The surface this nanobody covers, on a putative TetR family regulatory protein from Actinomycetes, is mostly helical. It mixes exposed hydrophobic side chains with charged ones and takes in the N-terminal tail.

Target sequence: MPRDSARTKQLLLEAAHAEFAEHGIAGARVDRIAAAAGCNKERIYGHFGNKEALFSAVLANAMLGLADTVKPGESSAADLVGRVFDYHRADPSLLRLLMFEALYYGDTLADSNVHRRDWYTQVKAALVERTGLPEQEIGRTLLTLVGLGAWPVAMPQLVRLFLGDTADPDATMAGLRDFLAAFADRAADLP

Starting nanobody: QVQLQESGGGLVQAGGSLRLSCAASGNIFTSFLLGWYRQAPGKEREFVAGIDRFGDIDYADSVKGRFTISRDNAKNTVYLQMNSLKPEDTAVYYCAVQKPSGPRPGDYKYYWGQGTQVTVSS

The two are predicted to dock like this:
Amino acid sequence: MPRDSARTKQLLLEAAHAEFAEHGIAGARVDRIAAAAGCNKERIYGHFGNKEALFSAVLANAMLGLADTVKPGESSAADLVGRVFDYHRADPSLLRLLMFEALYYGDTLADSNVHRRDWYTQVKAALVERTGLPEQEIGRTLLTLVGLGAWPVAMPQLVRLFLGDTADPDATMAGLRDFLAAFADRAADLP
Amino acid sequence: QVQLQESGGGLVQAGGSLRLSCAASGNIFTSFLLGWYRQAPGKEREFVAGIDRFGDIDYADSVKGRFTISRDNAKNTVYLQMNSLKPEDTAVYYCAVQKPSGPRPGDYKYYWGQGTQVTVSS
Repeated sequence: MPRDSARTKQLLLEAAHAEFAEHGIAGARVDRIAAAAGCNKERIYGHFGNKEALFSAVLANAMLGLADTVKPGESSAADLVGRVFDYHRADPSLLRLLMFEALYYGDTLADSNVHRRDWYTQVKAALVERTGLPEQEIGRTLLTLVGLGAWPVAMPQLVRLFLGDTADPDATMAGLRDFLAAFADRAADLP
Repeated sequence: QVQLQESGGGLVQAGGSLRLSCAASGNIFTSFLLGWYRQAPGKEREFVAGIDRFGDIDYADSVKGRFTISRDNAKNTVYLQMNSLKPEDTAVYYCAVQKPSGPRPGDYKYYWGQGTQVTVSS
């Protein structure tokens, strides 16, 4: 069982996650995070430094679940797309964090994301070793497959506009999931 | 999911050193917490040392200054260097990994090794 200090950090990250997912980086307030976590702002700043560093820690922590669930290179392109789709549909808060990151930073990646970068590096290296394909091709393929699975959950208005309003939204999304998985297999069926 | 295998335990005289290793079959760099716990006969399992994904390290007061936790992500392995061992350190030592169990914040699951015996003689 974790010590009380580890549990306190977990509760802080949960509170921060909720605040950032709701309000973005610019709109998030550290005093609301402190209240929700049952601690004071000085403790938050002591652990993480500033609001932007806290956001980076929250995002890196949120990526752990996706990283552990999706496991690129251990499944077909269809399986990867399906798992990414299912992951985000179950709770879209990670997508919200990623979209807020993009809006806040534009094309800049914050330096405090070193642990996040390590995961991507290791995944690409493992797939290069397994497939023999160039690293750049692996990167393009992974980016595309992850995007394919995430996009309908990120853009529900586009889903409604292209597929129409439906009495059975769950069936519509399940059909779309299957379509995207099949599309991914055809696209990734390269030598 | 994750299977953990401890090694490096054994019998050592008081004042001696041992290095425990925990090899994982799954990816440990996606873990929130990597830790060592121990259980002496007739006692409850207790925290010894932990390292979180941000690099923050914590030790039980009884081992602080004597034990060092570390990790090697390339080898998928976590270590516990135990120096200045005392008879009170005699226990089965367990490796533990805390990982997310779903997309919701706060959903975590612990994976445990089978343990390795450390015996410190007077």

Numbering runs sequentially along each chain, without an antibody scheme. Every structure and binding outcome here is computed, and none is measured. Each variant is built on, and compared with, the best design so far, which I call the template.

With K99E, predicted affinity falls sharply. Lys99 in CDR3 forms a salt bridge with the target's Asp68, and the variant has no reliable docked model. Glutamate probably turns that attraction into repulsion, so the starting design remains the template.

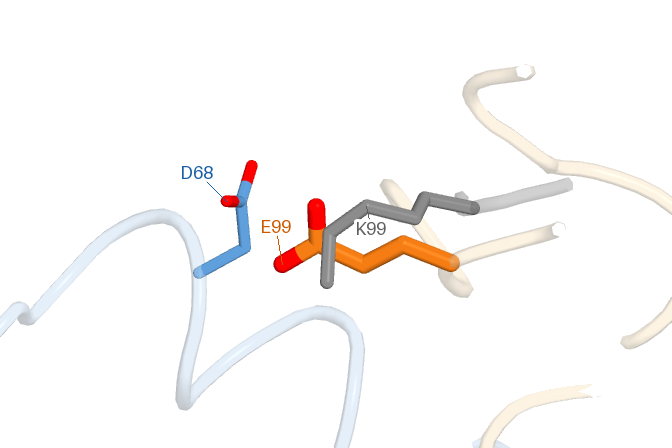
K99E beside target Asp68, with the old side chain gray, the new one orange and target residues blue, as in all close-ups. Only one of the repeated predictions is pictured each time, with dashes for its possible hydrogen bonds; the text counts only contacts that most of the models share.

Together, F29W, F32Y and R104Y are predicted to be very unfavorable for binding. In CDR1, Phe29 originally rests on the target's Trp119 and Gln122, and Phe32 on its Gln10 and Leu13, while Arg104 in CDR3 meets its Asp91. The variant cannot be placed with confidence, and no single mutation can be blamed.

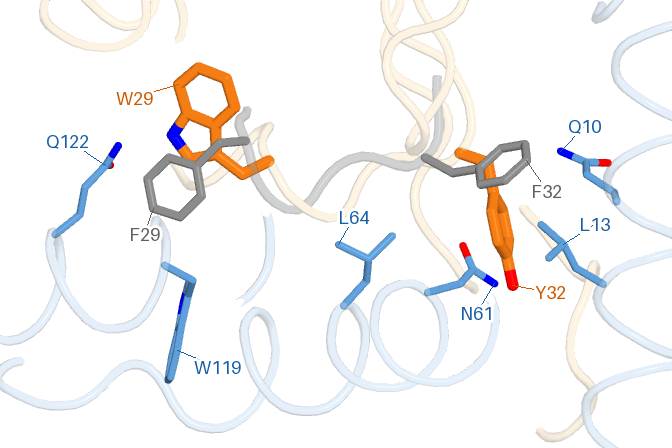
F32Y and F29W laid onto the template's pose, near target Gln10, Leu13, Trp119 and Gln122.

P103R may render the binder less potent, according to the prediction. Pro103 in CDR3 lies against the target's Tyr87 and Asp91. Arginine could in principle pair with that aspartate, but no convincing pose emerges. The compact, rigid proline may help shape the loop.

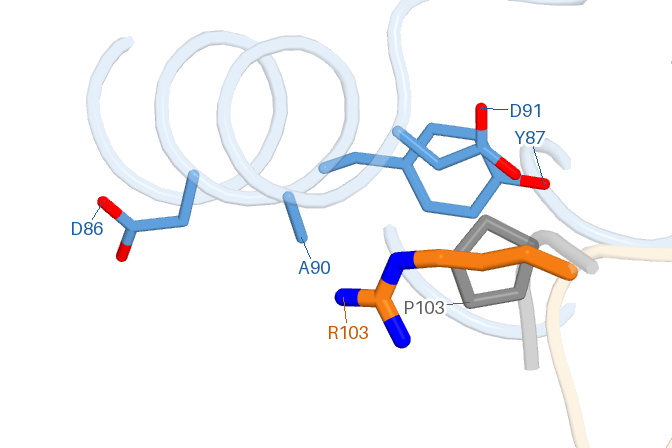
P103R near target Tyr87 and Asp91.

The modelled interaction benefits greatly from R53H. Arg53 in CDR2 touches the target's Ala60 and Leu64, hydrogen bonds to the Ala60 backbone, and uses its own backbone to bond with His115. Histidine keeps only Leu64. Meanwhile, binder Phe32 shifts from Gln10 and Leu13 to Leu64, and binder Asp61 gains a salt bridge with target Arg3. A long, charged side chain may be ill suited to this nonpolar spot, though the contacts alone hardly explain so large a gain. This variant becomes the template.

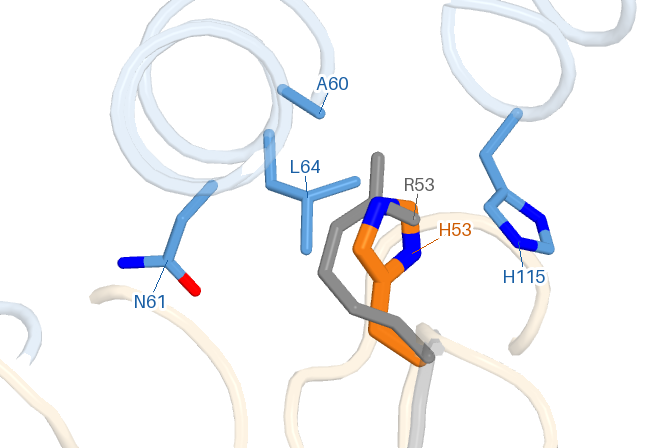
R53H among target Ala60, Asn61, Leu64 and His115.

With H53V, G55D and Q98D, the design is expected to rank below the template as a binder. Valine still touches target Leu64, Asp55 in CDR2 only grazes His115, and Asp98 in CDR3 retains glutamine's hydrogen bond to Gln10. The binder's Asp61 loses its bridge to Arg3, but which mutation is responsible is unclear.

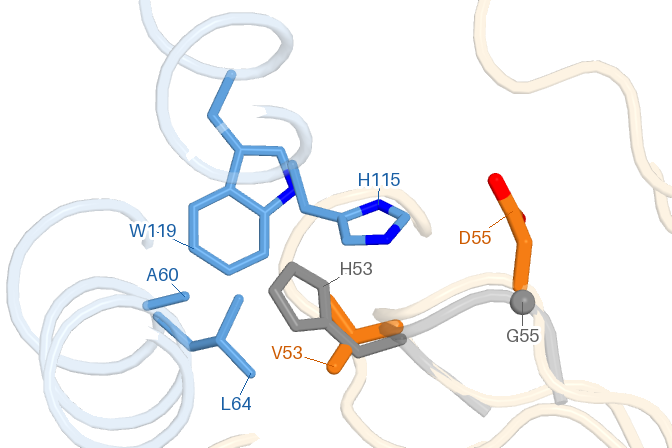
H53V and G55D near target Ala60, Leu64, His115 and Trp119.

The predicted grip tightens with H53L, G55D and Y110F. Leu53 spreads over the target's Ala60, Asn61 and Leu64, and Asp55 leans on His115, where glycine had no steady partner. Phe110 in CDR3 keeps tyrosine's contact with Pro2 and adds Met1. Leucine's reach plausibly suits this patch, but the credit belongs to the set, and all three mutations enter the template.

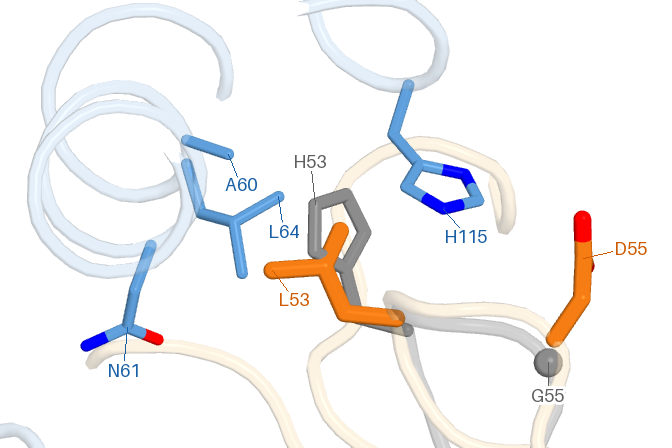
H53L and G55D near target Ala60, Asn61, Leu64 and His115.

Computed affinity decreases after F54Q. Phe54 in CDR2 nestles among the target's Leu13, Phe48, Ala57 and His115. Of these, glutamine retains only Ala57, while adding hydrogen bonds to Lys9 and Asn61. The new polar bonds apparently do not repay the lost hydrophobic packing.

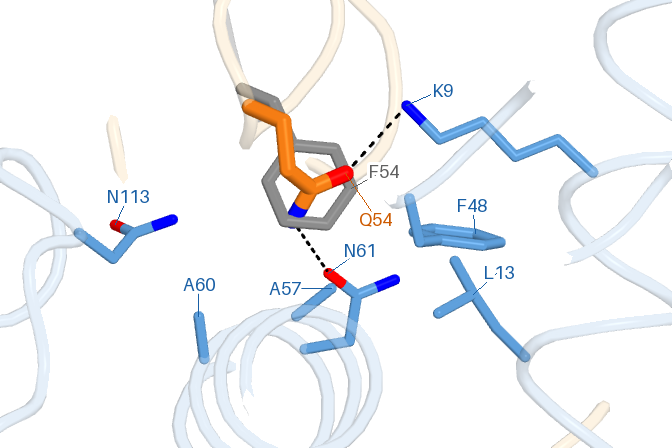
F54Q among target Lys9, Leu13, Phe48, Ala57 and Asn61.

F54I is predicted to be unfavorable for binding. Isoleucine holds on to the target's Phe48 and Ala57 but misses Leu13 and His115, and the neighboring binder Leu53 leaves Leu64. Hydrophobicity alone seems insufficient here, perhaps because the site needs the breadth of a ring.

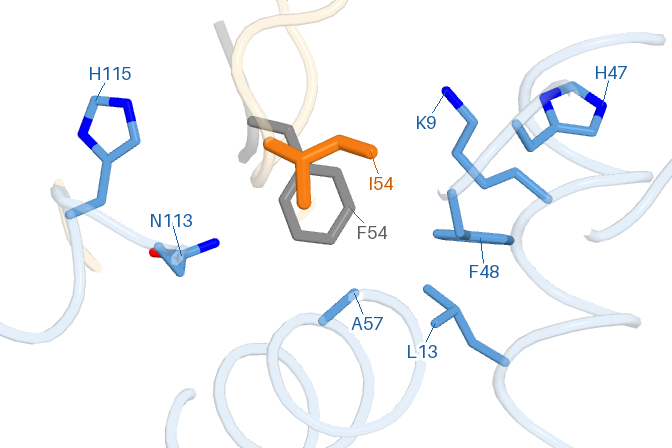
F54I among target Leu13, Phe48, Ala57 and His115.

F54Y is expected to leave the binder about equally potent. Tyrosine preserves contact with the target's Leu13, Ala57 and His115, trades Phe48 for Lys9, and hydrogen bonds to the Ala57 backbone. That supports a preference for an aromatic ring, with no evident profit from the hydroxyl. The template keeps Phe54.

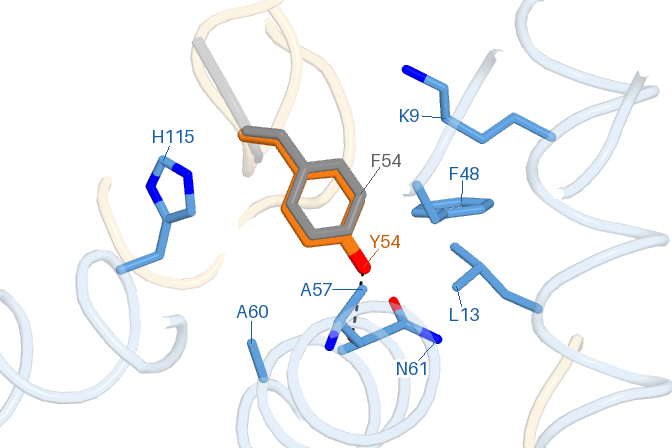
F54Y among target Lys9, Leu13, Phe48, Ala57 and His115.

The predicted interaction suffers badly with D52G. Asp52 in CDR2 forms a salt bridge with the target's Lys9, and the glycine variant yields no trustworthy pose. Removing the carboxylate probably costs an anchor, and glycine may also make the loop floppier.

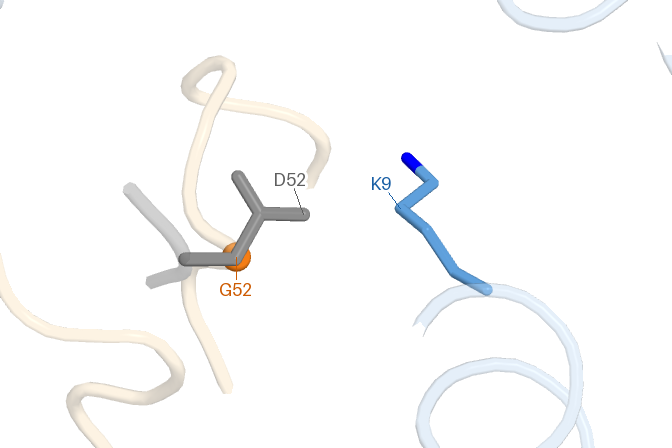
D52G beside target Lys9.

With P100Y, the design is predicted to rank below the template as a binder. Pro100 in CDR3 sits on the target's Leu64 and Gly65, whereas tyrosine touches Asn61, Ala62 and Leu64. Glycine lets a partner come very close to a helix, an opening that proline may use better than a bulky ring.

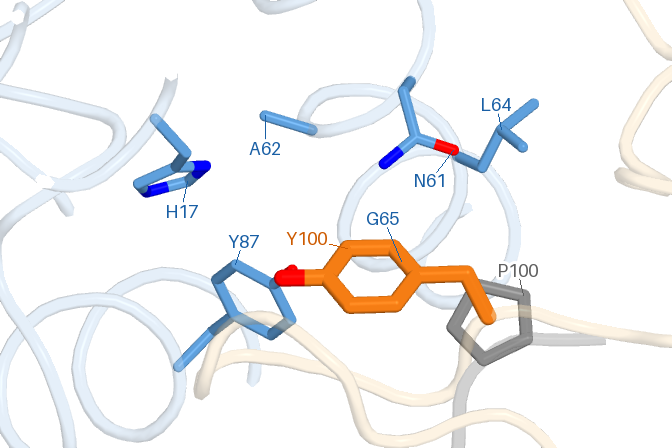
P100Y near target Asn61, Ala62, Leu64 and Gly65.

The modelled grip loosens greatly with P100D, P103E and R104S. In the template, the prolines cover the target's Leu64, Gly65, Tyr87 and Asp91, while Arg104 just brushes Asp91. No dependable complex is found for the variant. Lost loop rigidity and added negative charge near Asp91 are both plausible causes, but these mutations cannot be separated.

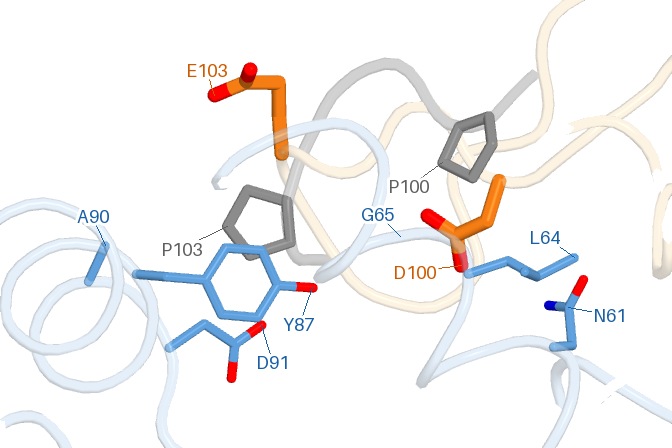
P100D and P103E near target Leu64, Gly65, Tyr87 and Asp91.

Predicted affinity increases following F29L. Phe29 contacts the target's Asp118, Trp119 and Gln122, and leucine keeps them all while adding His115. Binder Asn27 gains a hydrogen bond to Gln122, Phe32 picks up Leu64, and the Leu53 backbone bonds to target Asn113. The smaller, more flexible side chain may let CDR1 settle better against this helix. Leu29 joins the template.

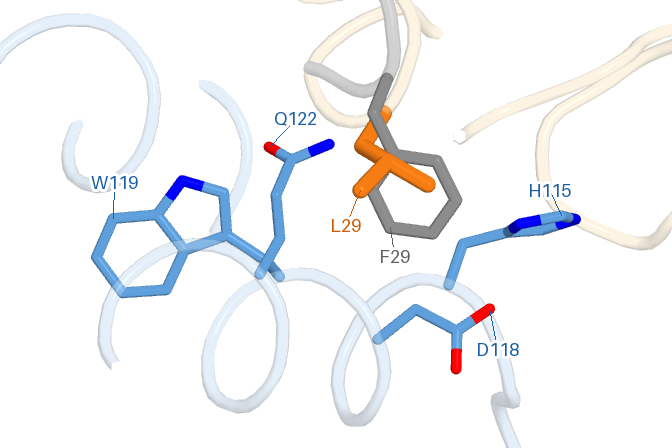
F29L against target His115, Asp118, Trp119 and Gln122.

D56K is computed to be unfavorable for binding. Like Asp52, Asp56 in CDR2 pairs with the target's Lys9, so lysine puts positive charge next to positive charge. Repulsion is the likely cause, and binder Leu29 also loses touch with Trp119.

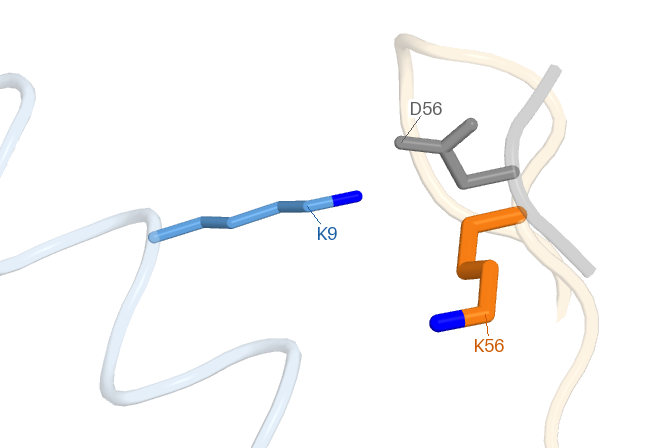
D56K beside target Lys9.

In the prediction, L53I, G102H and Y108W render the binder much less potent. Ile53 touches the same target patch as leucine. In CDR3, Gly102 only skims Tyr87, while histidine lands on Leu64 and Gly65. Trp108 stays on Gln10 but bonds to Glu14 in place of tyrosine's partner, Asn61. Binder Leu29 loses His115 and Trp119, so the added bulk may shift the whole pose, though no mutation is isolated.

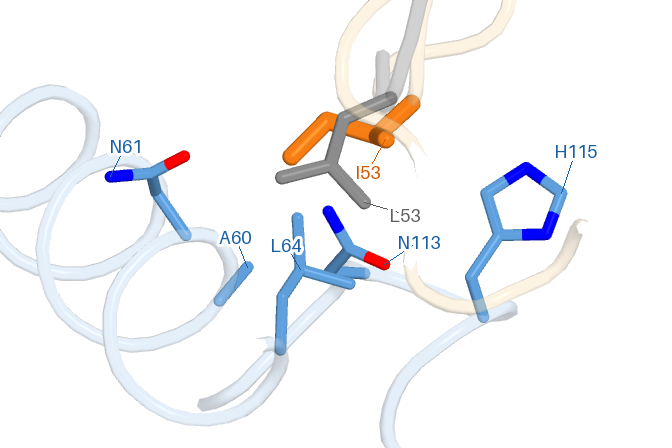
L53I near target Ala60, Asn61, Leu64, Asn113 and His115.

The modelled interaction suffers severely with P100F. Phenylalanine keeps proline's contacts with the target's Leu64 and Gly65 and adds Asn61, so lost contacts do not explain the result. As with tyrosine, a large ring may crowd the site, or the loop may need proline's constrained backbone.

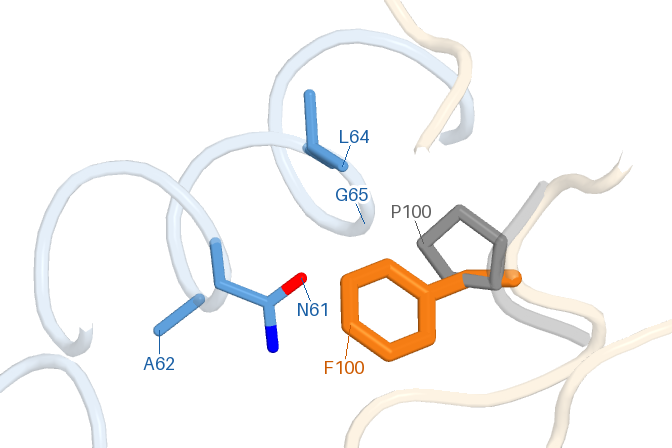
P100F near target Asn61, Ala62, Leu64 and Gly65.

The best design overall carries F29L, R53L, G55D and Y110F. It is predicted to bind far better than the start, with a confidently modelled interface.

Final sequence: QVQLQESGGGLVQAGGSLRLSCAASGNILTSFLLGWYRQAPGKEREFVAGIDLFDDIDYADSVKGRFTISRDNAKNTVYLQMNSLKPEDTAVYYCAVQKPSGPRPGDYKFYWGQGTQVTVSS

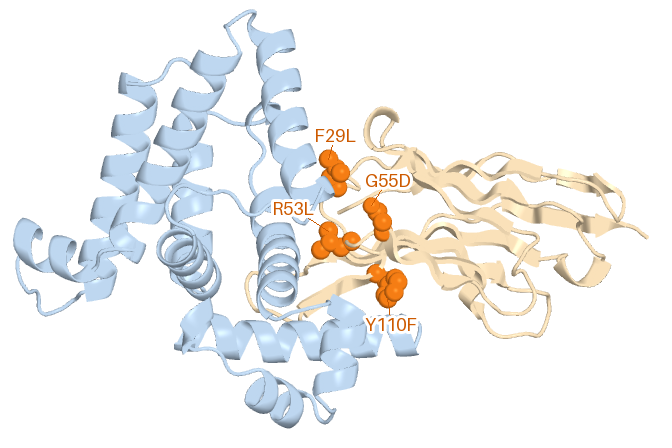
The final complex, with the target pale blue, the binder pale orange and side chains differing from the start as orange spheres.

For this target, the predictions favor matched charges around well-fitted hydrophobic side chains. Keep acidic binder residues at 52 and 56 facing the target's Lys9, and lysine at 99 facing its Asp68. Position 54 prefers phenylalanine or tyrosine for the site around target Leu13 and Ala57, while 29 does better with leucine than phenylalanine against the helix carrying Trp119. At 53, histidine beats arginine beside target Leu64. Leucine there is favored only as part of a set with Asp55, near target His115, and Phe110, on the target's N-terminal tail.

The models also favor retaining the CDR3 prolines at 100 and 103. Avoid aromatic rings at 100, arginine at 103, glutamine or isoleucine at 54, and anything that removes or reverses the charges at 52, 56 and 99.